Nanobody mutations against a PqqD family protein

The target is a PqqD family protein from Micromonospora: MTRRVDVTSAVPSVRLDARLRRVGGELIVAGPDHEKAHGREPLTLSYTAEVIFRGIDGSRSLDRISDLVAADFEIPAEEIVDDVVELIDELVHAGVVEYLS

The starting nanobody, numbered sequentially along its chain: QVQLVETGGGLVQTGGSLRLSCKASGRTSSINQIGWFRQAPGKERDFVAKIWWSGGSTTYADSVKGRFTISRDNASNMVYLLMNNLKPEDTAVYYCAALGYEADDYGRLEWNFYWGQGTQVTVSS

All structures and effects come from computation, not from experiment.

Problem: Trial 1 makes W52F in CDR2 and G100A in CDR3 of the starting nanobody. How does it fare?

Solution: It is a better predicted binder and becomes the incumbent, the design that later trials build on and are compared with. Phe52 keeps tryptophan's packing on the target's Ser13 and Leu100 but loses Glu98, while binder position 100 makes no stable contact before or after. The contacts do not explain the gain, and neither mutation is isolated.

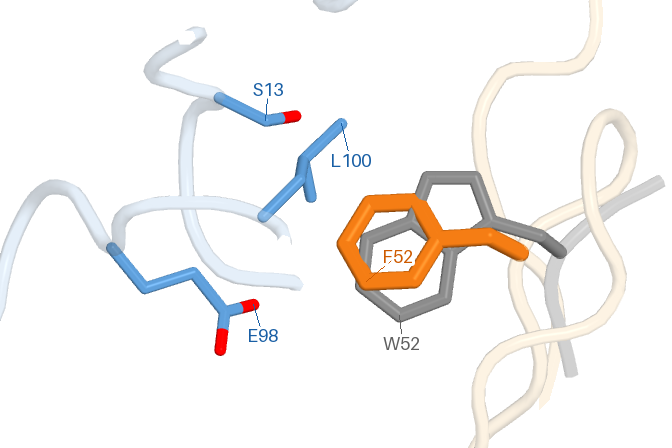
W52F near target Ser13, Glu98 and Leu100, with the old side chain gray, the new one orange and target residues blue. The close-ups each come from a single predicted structure, whose polar contacts are dashed; the discussion ignores those that don't recur across predictions.

Problem: Trial 2 makes L109V in CDR3. What is the effect?

Solution: The variant is predicted to bind far better and becomes the incumbent. Leu109 only grazes the target's Arg54, whereas Val109 hydrogen-bonds to it through the backbone and packs against Ile56 and Asp57. Neighboring Gly107, Arg108 and Glu110 gain polar contacts with target Arg60, Asp72 and Arg54, respectively. The shorter side chain probably lets the loop settle closer.

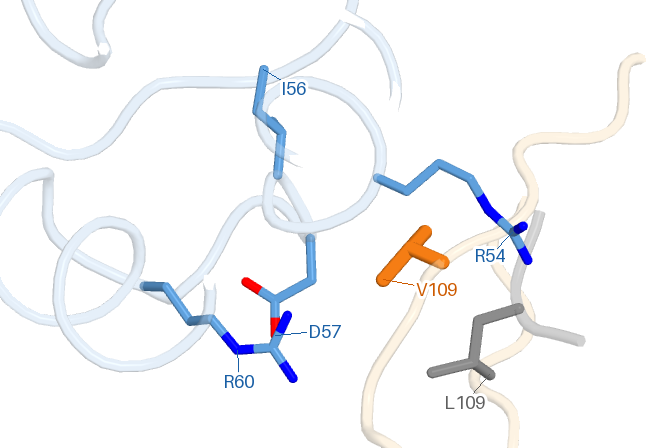
L109V with target Arg54, Ile56, Asp57 and Arg60.

Problem: Trial 3 combines Q33R in CDR1 with G107W, E110D and F113I in CDR3. What happens?

Solution: This is a far poorer predicted binder, so the incumbent stays. Arg33 gains a salt bridge to target Glu98 but loses a hydrogen bond to the Leu16 backbone. The shorter Asp110 loses the salt bridge to Arg54, and Ile113 no longer reaches Leu20. Trp107 adds broad packing on the target's helices, yet the set as a whole loses.

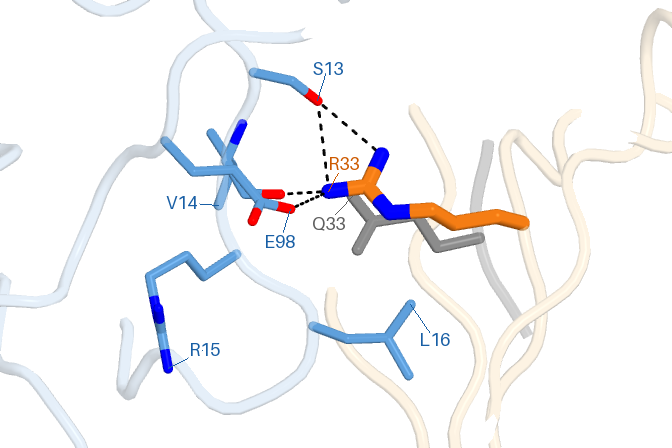
Q33R with target Ser13, Val14, Arg15, Leu16 and Glu98.

Problem: Trial 4 makes L99F in CDR3. How does it compare?

Solution: It is predicted to bind far worse and is discarded. Leu99 rests on target Val14 and Leu16, but Phe99 keeps only Val14. The binder's Trp111 also loses its hydrogen bond to the Ile56 backbone, and Phe113 leaves Leu20, suggesting that the rigid ring crowds its neighbors.

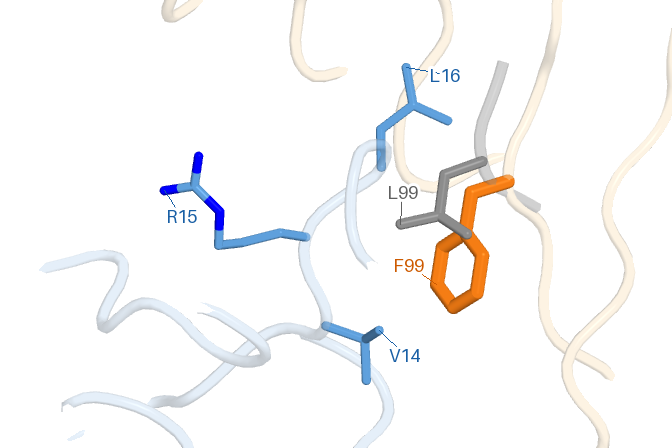
L99F with target Val14, Arg15 and Leu16.

Problem: Trial 5 makes G107D in CDR3. What follows?

Solution: Predicted binding is about the same, and Gly107 is retained. Either residue hydrogen-bonds to target Arg60 through its backbone, which needs no particular side chain. The added carboxylate forms no salt bridge.

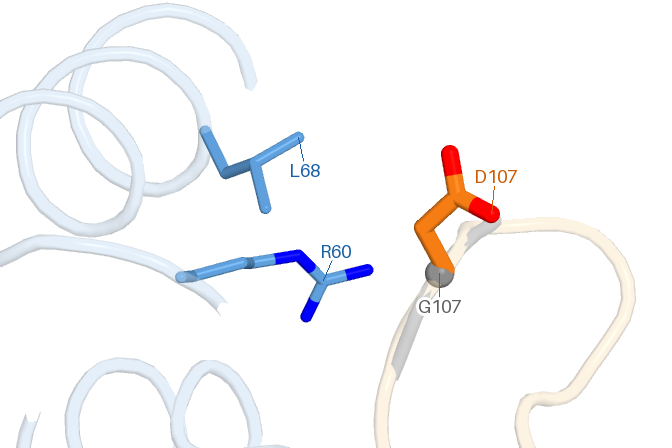
G107D with target Arg60 and Leu68.

Problem: Trial 6 makes L99P, Y106V, R108K and F113E, all in CDR3. What is the result?

Solution: The variant is a far poorer predicted binder and is dropped. It cannot be placed reliably on the target, so its contacts are unknown. Proline may distort the loop, and glutamate seems ill suited to replace Phe113 against target Leu16 and Leu20, but no single cause is established.

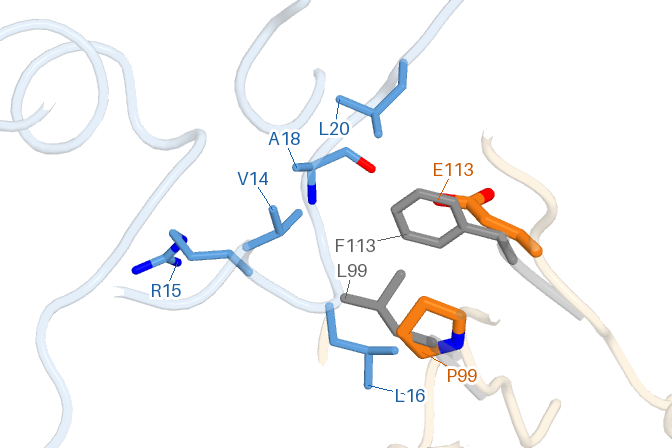
F113E and L99P, laid onto the earlier design's pose, with target Val14, Leu16 and Leu20.

Problem: Trial 7 pairs N32Y in CDR1 with L99I in CDR3. How does it do?

Solution: It is predicted to bind far worse, leaving the incumbent in place. Tyr32 trades asparagine's hydrogen bond to target Ser13 for contacts with Val14, Ile56 and Asp57, while Ile99 loses Val14. The salt bridge from binder Arg108 to Asp72 also disappears, so the pair may shift the whole binder.

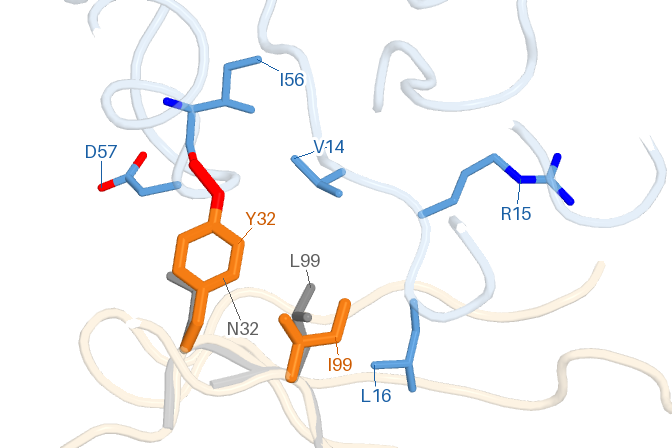
N32Y and L99I, with the old binder laid onto the new pose, near target Val14, Leu16, Ile56 and Asp57.

Problem: Trial 8 pairs K50L in CDR2 with A97G in CDR3. What changes?

Solution: A far poorer predicted binder results, and it is set aside. Lys50 lays its hydrocarbon stem on target Leu16 and pairs its charged tip with Glu98. Leu50 has no charge and scarcely reaches Leu16. That loss is a plausible cause, though glycine at the barely contacting position 97 could also loosen the loop.

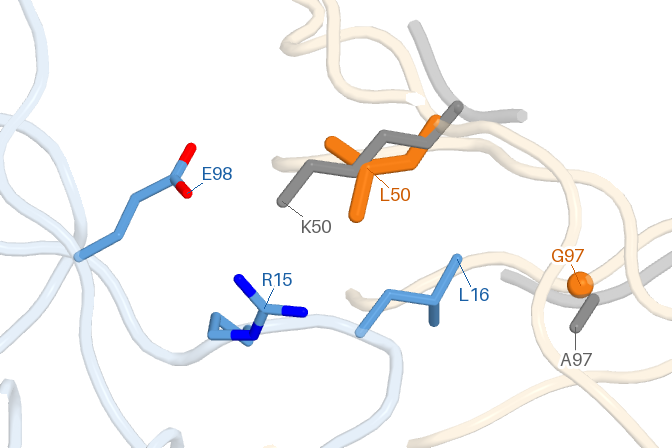
K50L and A97G with target Arg15, Leu16 and Glu98.

Problem: Trial 9 combines Q33L, R108K, V109L and W111Y. What is the outcome?

Solution: The combination is predicted to bind far worse and is not kept. No dependable pose emerges. Leu33 cannot make glutamine's side-chain hydrogen bonds to the target's Ser13 to Leu16 stretch, and V109L reverses trial 2, so either may contribute.

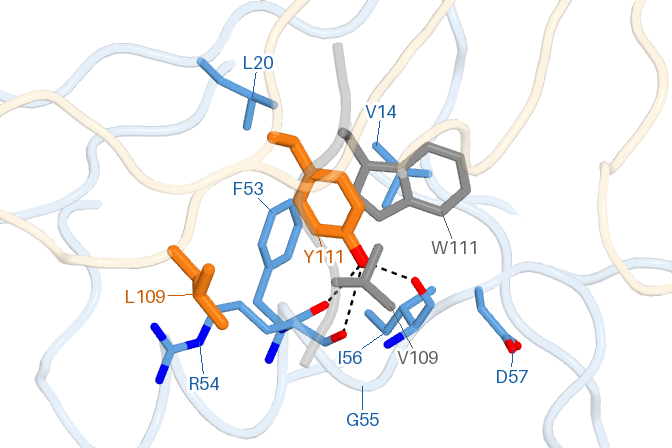
W111Y and V109L with target Val14, Phe53, Arg54, Ile56 and Asp57.

Problem: Trial 10 makes R108L in CDR3. What does it do?

Solution: It is predicted to bind about as well, and the incumbent stands. Leu108 gives up the salt bridge to target Asp72, stays against Arg54 and adds Val51 and Leu68. Hydrophobic packing apparently compensates for the lost charge pair.

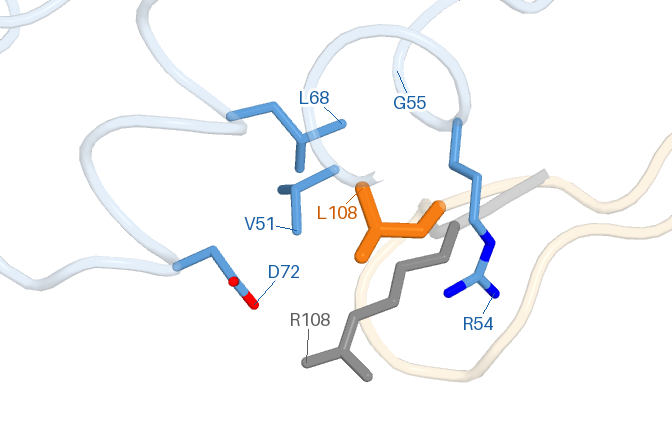
R108L with target Val51, Arg54, Leu68 and Asp72.

Problem: Trial 11 makes K50Y in CDR2. How does it fare?

Solution: It is a poorer predicted binder, so Lys50 remains. Tyr50 still packs on target Leu16 but offers Glu98 a neutral hydrogen bond in place of a salt bridge. Together with trial 8, this suggests that the charge helps, although here the binder's Trp111 and Phe113 also lose contacts.

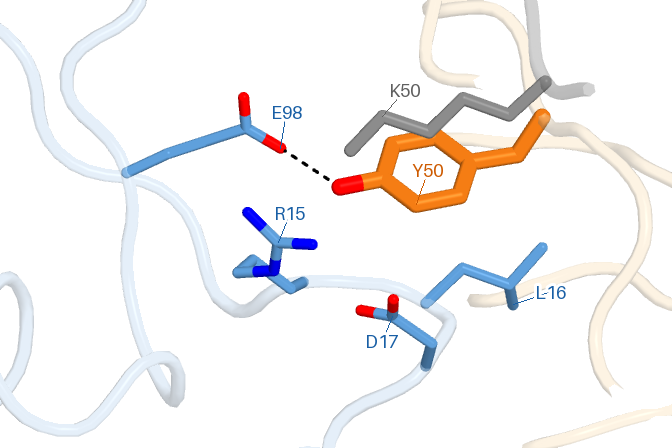
K50Y with target Leu16, Asp17 and Glu98.

Problem: Trial 12 combines Q33F, G107W, R108W and F113V. How does it compare?

Solution: This variant is predicted to bind far worse and is rejected. Phe33 touches target Leu100 but forfeits the hydrogen bonds to Ser13, Val14 and Leu16. Val113 loses Leu20 and only brushes Leu16. Trp107 covers the helical patch around Val51 and Leu68, while Trp108 meets just Arg54, so the rings may compete for that surface.

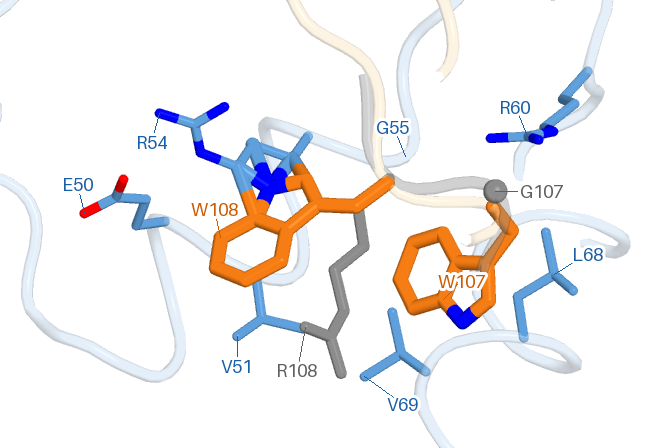
G107W and R108W with target Val51, Arg54, Arg60, Leu68 and Val69.

Problem: Trial 13 pairs V109P with W111Y in CDR3. What happens?

Solution: The pair is predicted to bind worse, and the incumbent stays. Pro109, which has no backbone NH, loses the hydrogen bond to the main chain of target Arg54 and the packing on Ile56 and Asp57. Tyr111 preserves tryptophan's contacts with Val14, Phe53 and the Ile56 backbone, making proline the likelier cause.

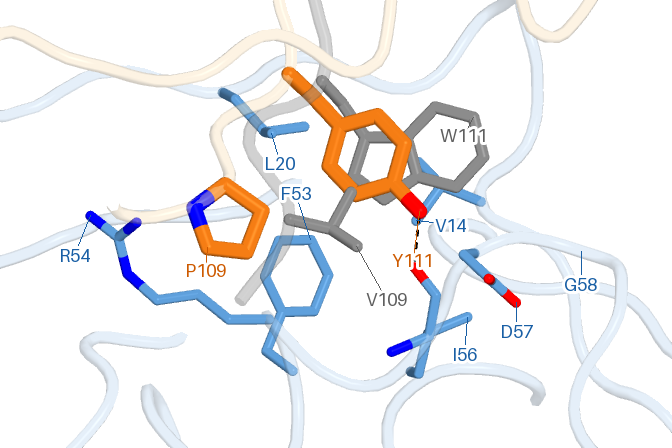
W111Y and V109P with target Val14, Phe53, Arg54, Ile56 and Asp57.

Problem: Trial 14 makes R108K alone. What is the effect?

Solution: The result is a poorer predicted binder, which is not kept. Lys108 misses target Asp72 and sits near the positive Arg54, while binder Gly107 and Val109 lose backbone hydrogen bonds. Since leucine manages without the salt bridge, the likely trouble is an unpaired charge with no compensating packing.

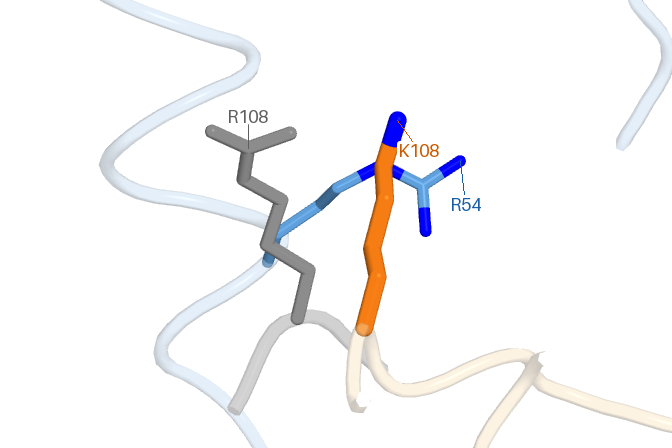
R108K beside target Arg54, with the old binder laid onto the new pose.

Problem: Trial 15 makes N32L and Q33N in CDR1, with D104E and V109W in CDR3. What follows?

Solution: It is a far poorer predicted binder and is discarded. With no credible pose, explanations are tentative. Leu32 lacks a polar group for target Ser13, Asn33 shortens glutamine's reach, and Trp109 adds bulk where valine outperforms leucine.

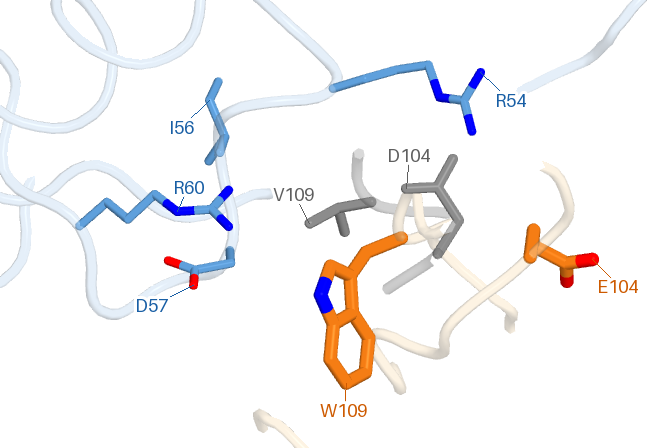
V109W and D104E, laid onto the earlier design's pose, with target Arg54, Ile56, Asp57 and Arg60.

Problem: Trial 16 pairs R108W with W111M in CDR3. How does it do?

Solution: Predicted binding is essentially unchanged, as is the incumbent. Trp108 replaces the salt bridge with broad packing that includes target Val51, Leu68 and Val69. Met111 keeps Val14 and Phe53 but loses Ile56 and Asp57. A gain at one site may offset a loss at the other.

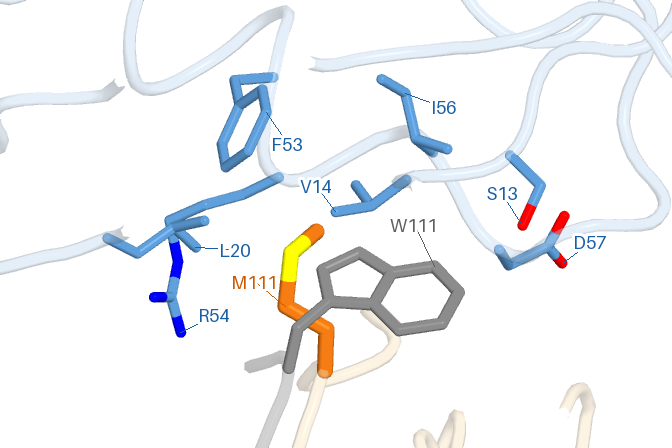
W111M with target Val14, Phe53, Ile56 and Asp57.

Problem: Trial 17 combines K50M, L99Q, R108Y and W111Y. What is the result?

Solution: It is a comparable predicted binder and is not carried forward. Met50 keeps target Leu16 but loses the Glu98 salt bridge. Gln99 swaps packing for hydrogen bonds to the Val14 and Arg15 backbone. Tyr108 packs on Val51 and Leu68 while hydrogen-bonding to Asp72, and Tyr111 retains much of tryptophan's role. The new contacts may balance the lost ones.

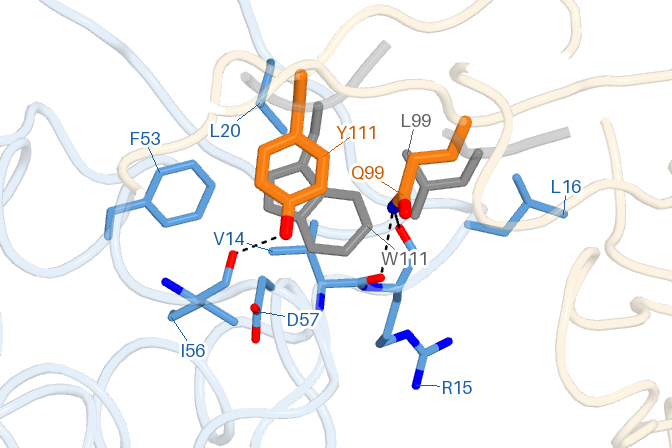
W111Y and L99Q with target Val14, Arg15, Leu20, Phe53 and Ile56.

Problem: Trial 18 combines N32E in CDR1, S54K in CDR2, and R108L and F113H in CDR3. How does it fare?

Solution: It is predicted to bind better and becomes the incumbent. Glu32 keeps the hydrogen bond to target Ser13, the binder's Lys54 makes no lasting contact, and Leu108 packs as in trial 10. His113 stays on Leu20 and adds hydrogen bonds to the Leu16 and Ala18 backbone, while binder Glu110 gains a salt bridge to Arg22. Since R108L alone is neutral, histidine is a plausible contributor, but its effect is not isolated.

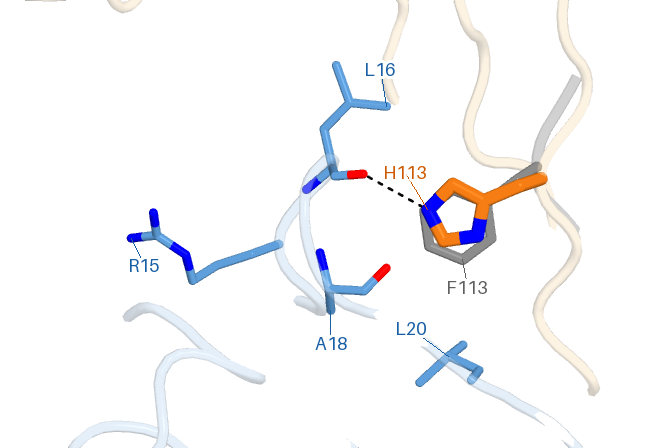
F113H with target Arg15, Leu16, Ala18 and Leu20.

The best design comes from trial 18 and is predicted to bind far better than the start. It carries N32E, W52F, S54K, G100A, R108L, L109V and F113H: QVQLVETGGGLVQTGGSLRLSCKASGRTSSIEQIGWFRQAPGKERDFVAKIFWKGGSTTYADSVKGRFTISRDNASNMVYLLMNNLKPEDTAVYYCAALAYEADDYGLVEWNHYWGQGTQVTVSS

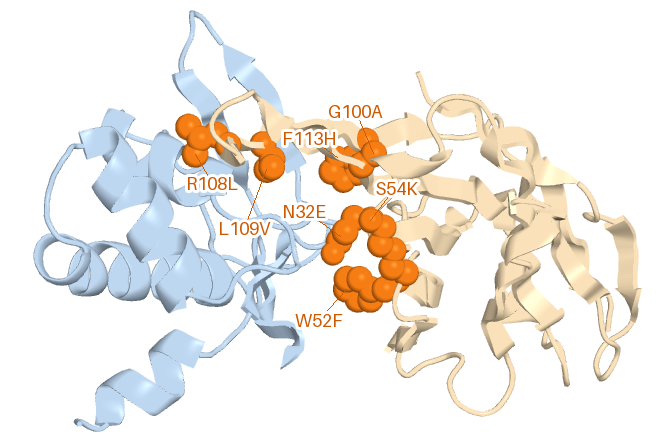
The final complex, with the target pale blue, the binder pale orange and side chains that differ from the start as orange spheres.

Along the target's Ser13 to Leu20 stretch, the predictions favor polar side chains at binder positions 32 and 33, leucine at 99, and a ring at 113, with histidine able to bond to exposed backbone. Lys50 suits both target Leu16 and Glu98. Around target Arg54, they favor compact Val109 with its backbone free to hydrogen-bond, acidic Glu110, and an aromatic residue at 111 against Val14 and Phe53. Position 108 accepts either arginine paired with Asp72 or a hydrophobic side chain on Val51 and Leu68.

The predictions disfavor phenylalanine at 99, tyrosine at 50, lysine at 108 and leucine at 109. Replacing Gln33, putting proline or tryptophan at 109, and placing small aliphatic or acidic residues at 113 also look unwise, though that evidence comes only from combined mutations.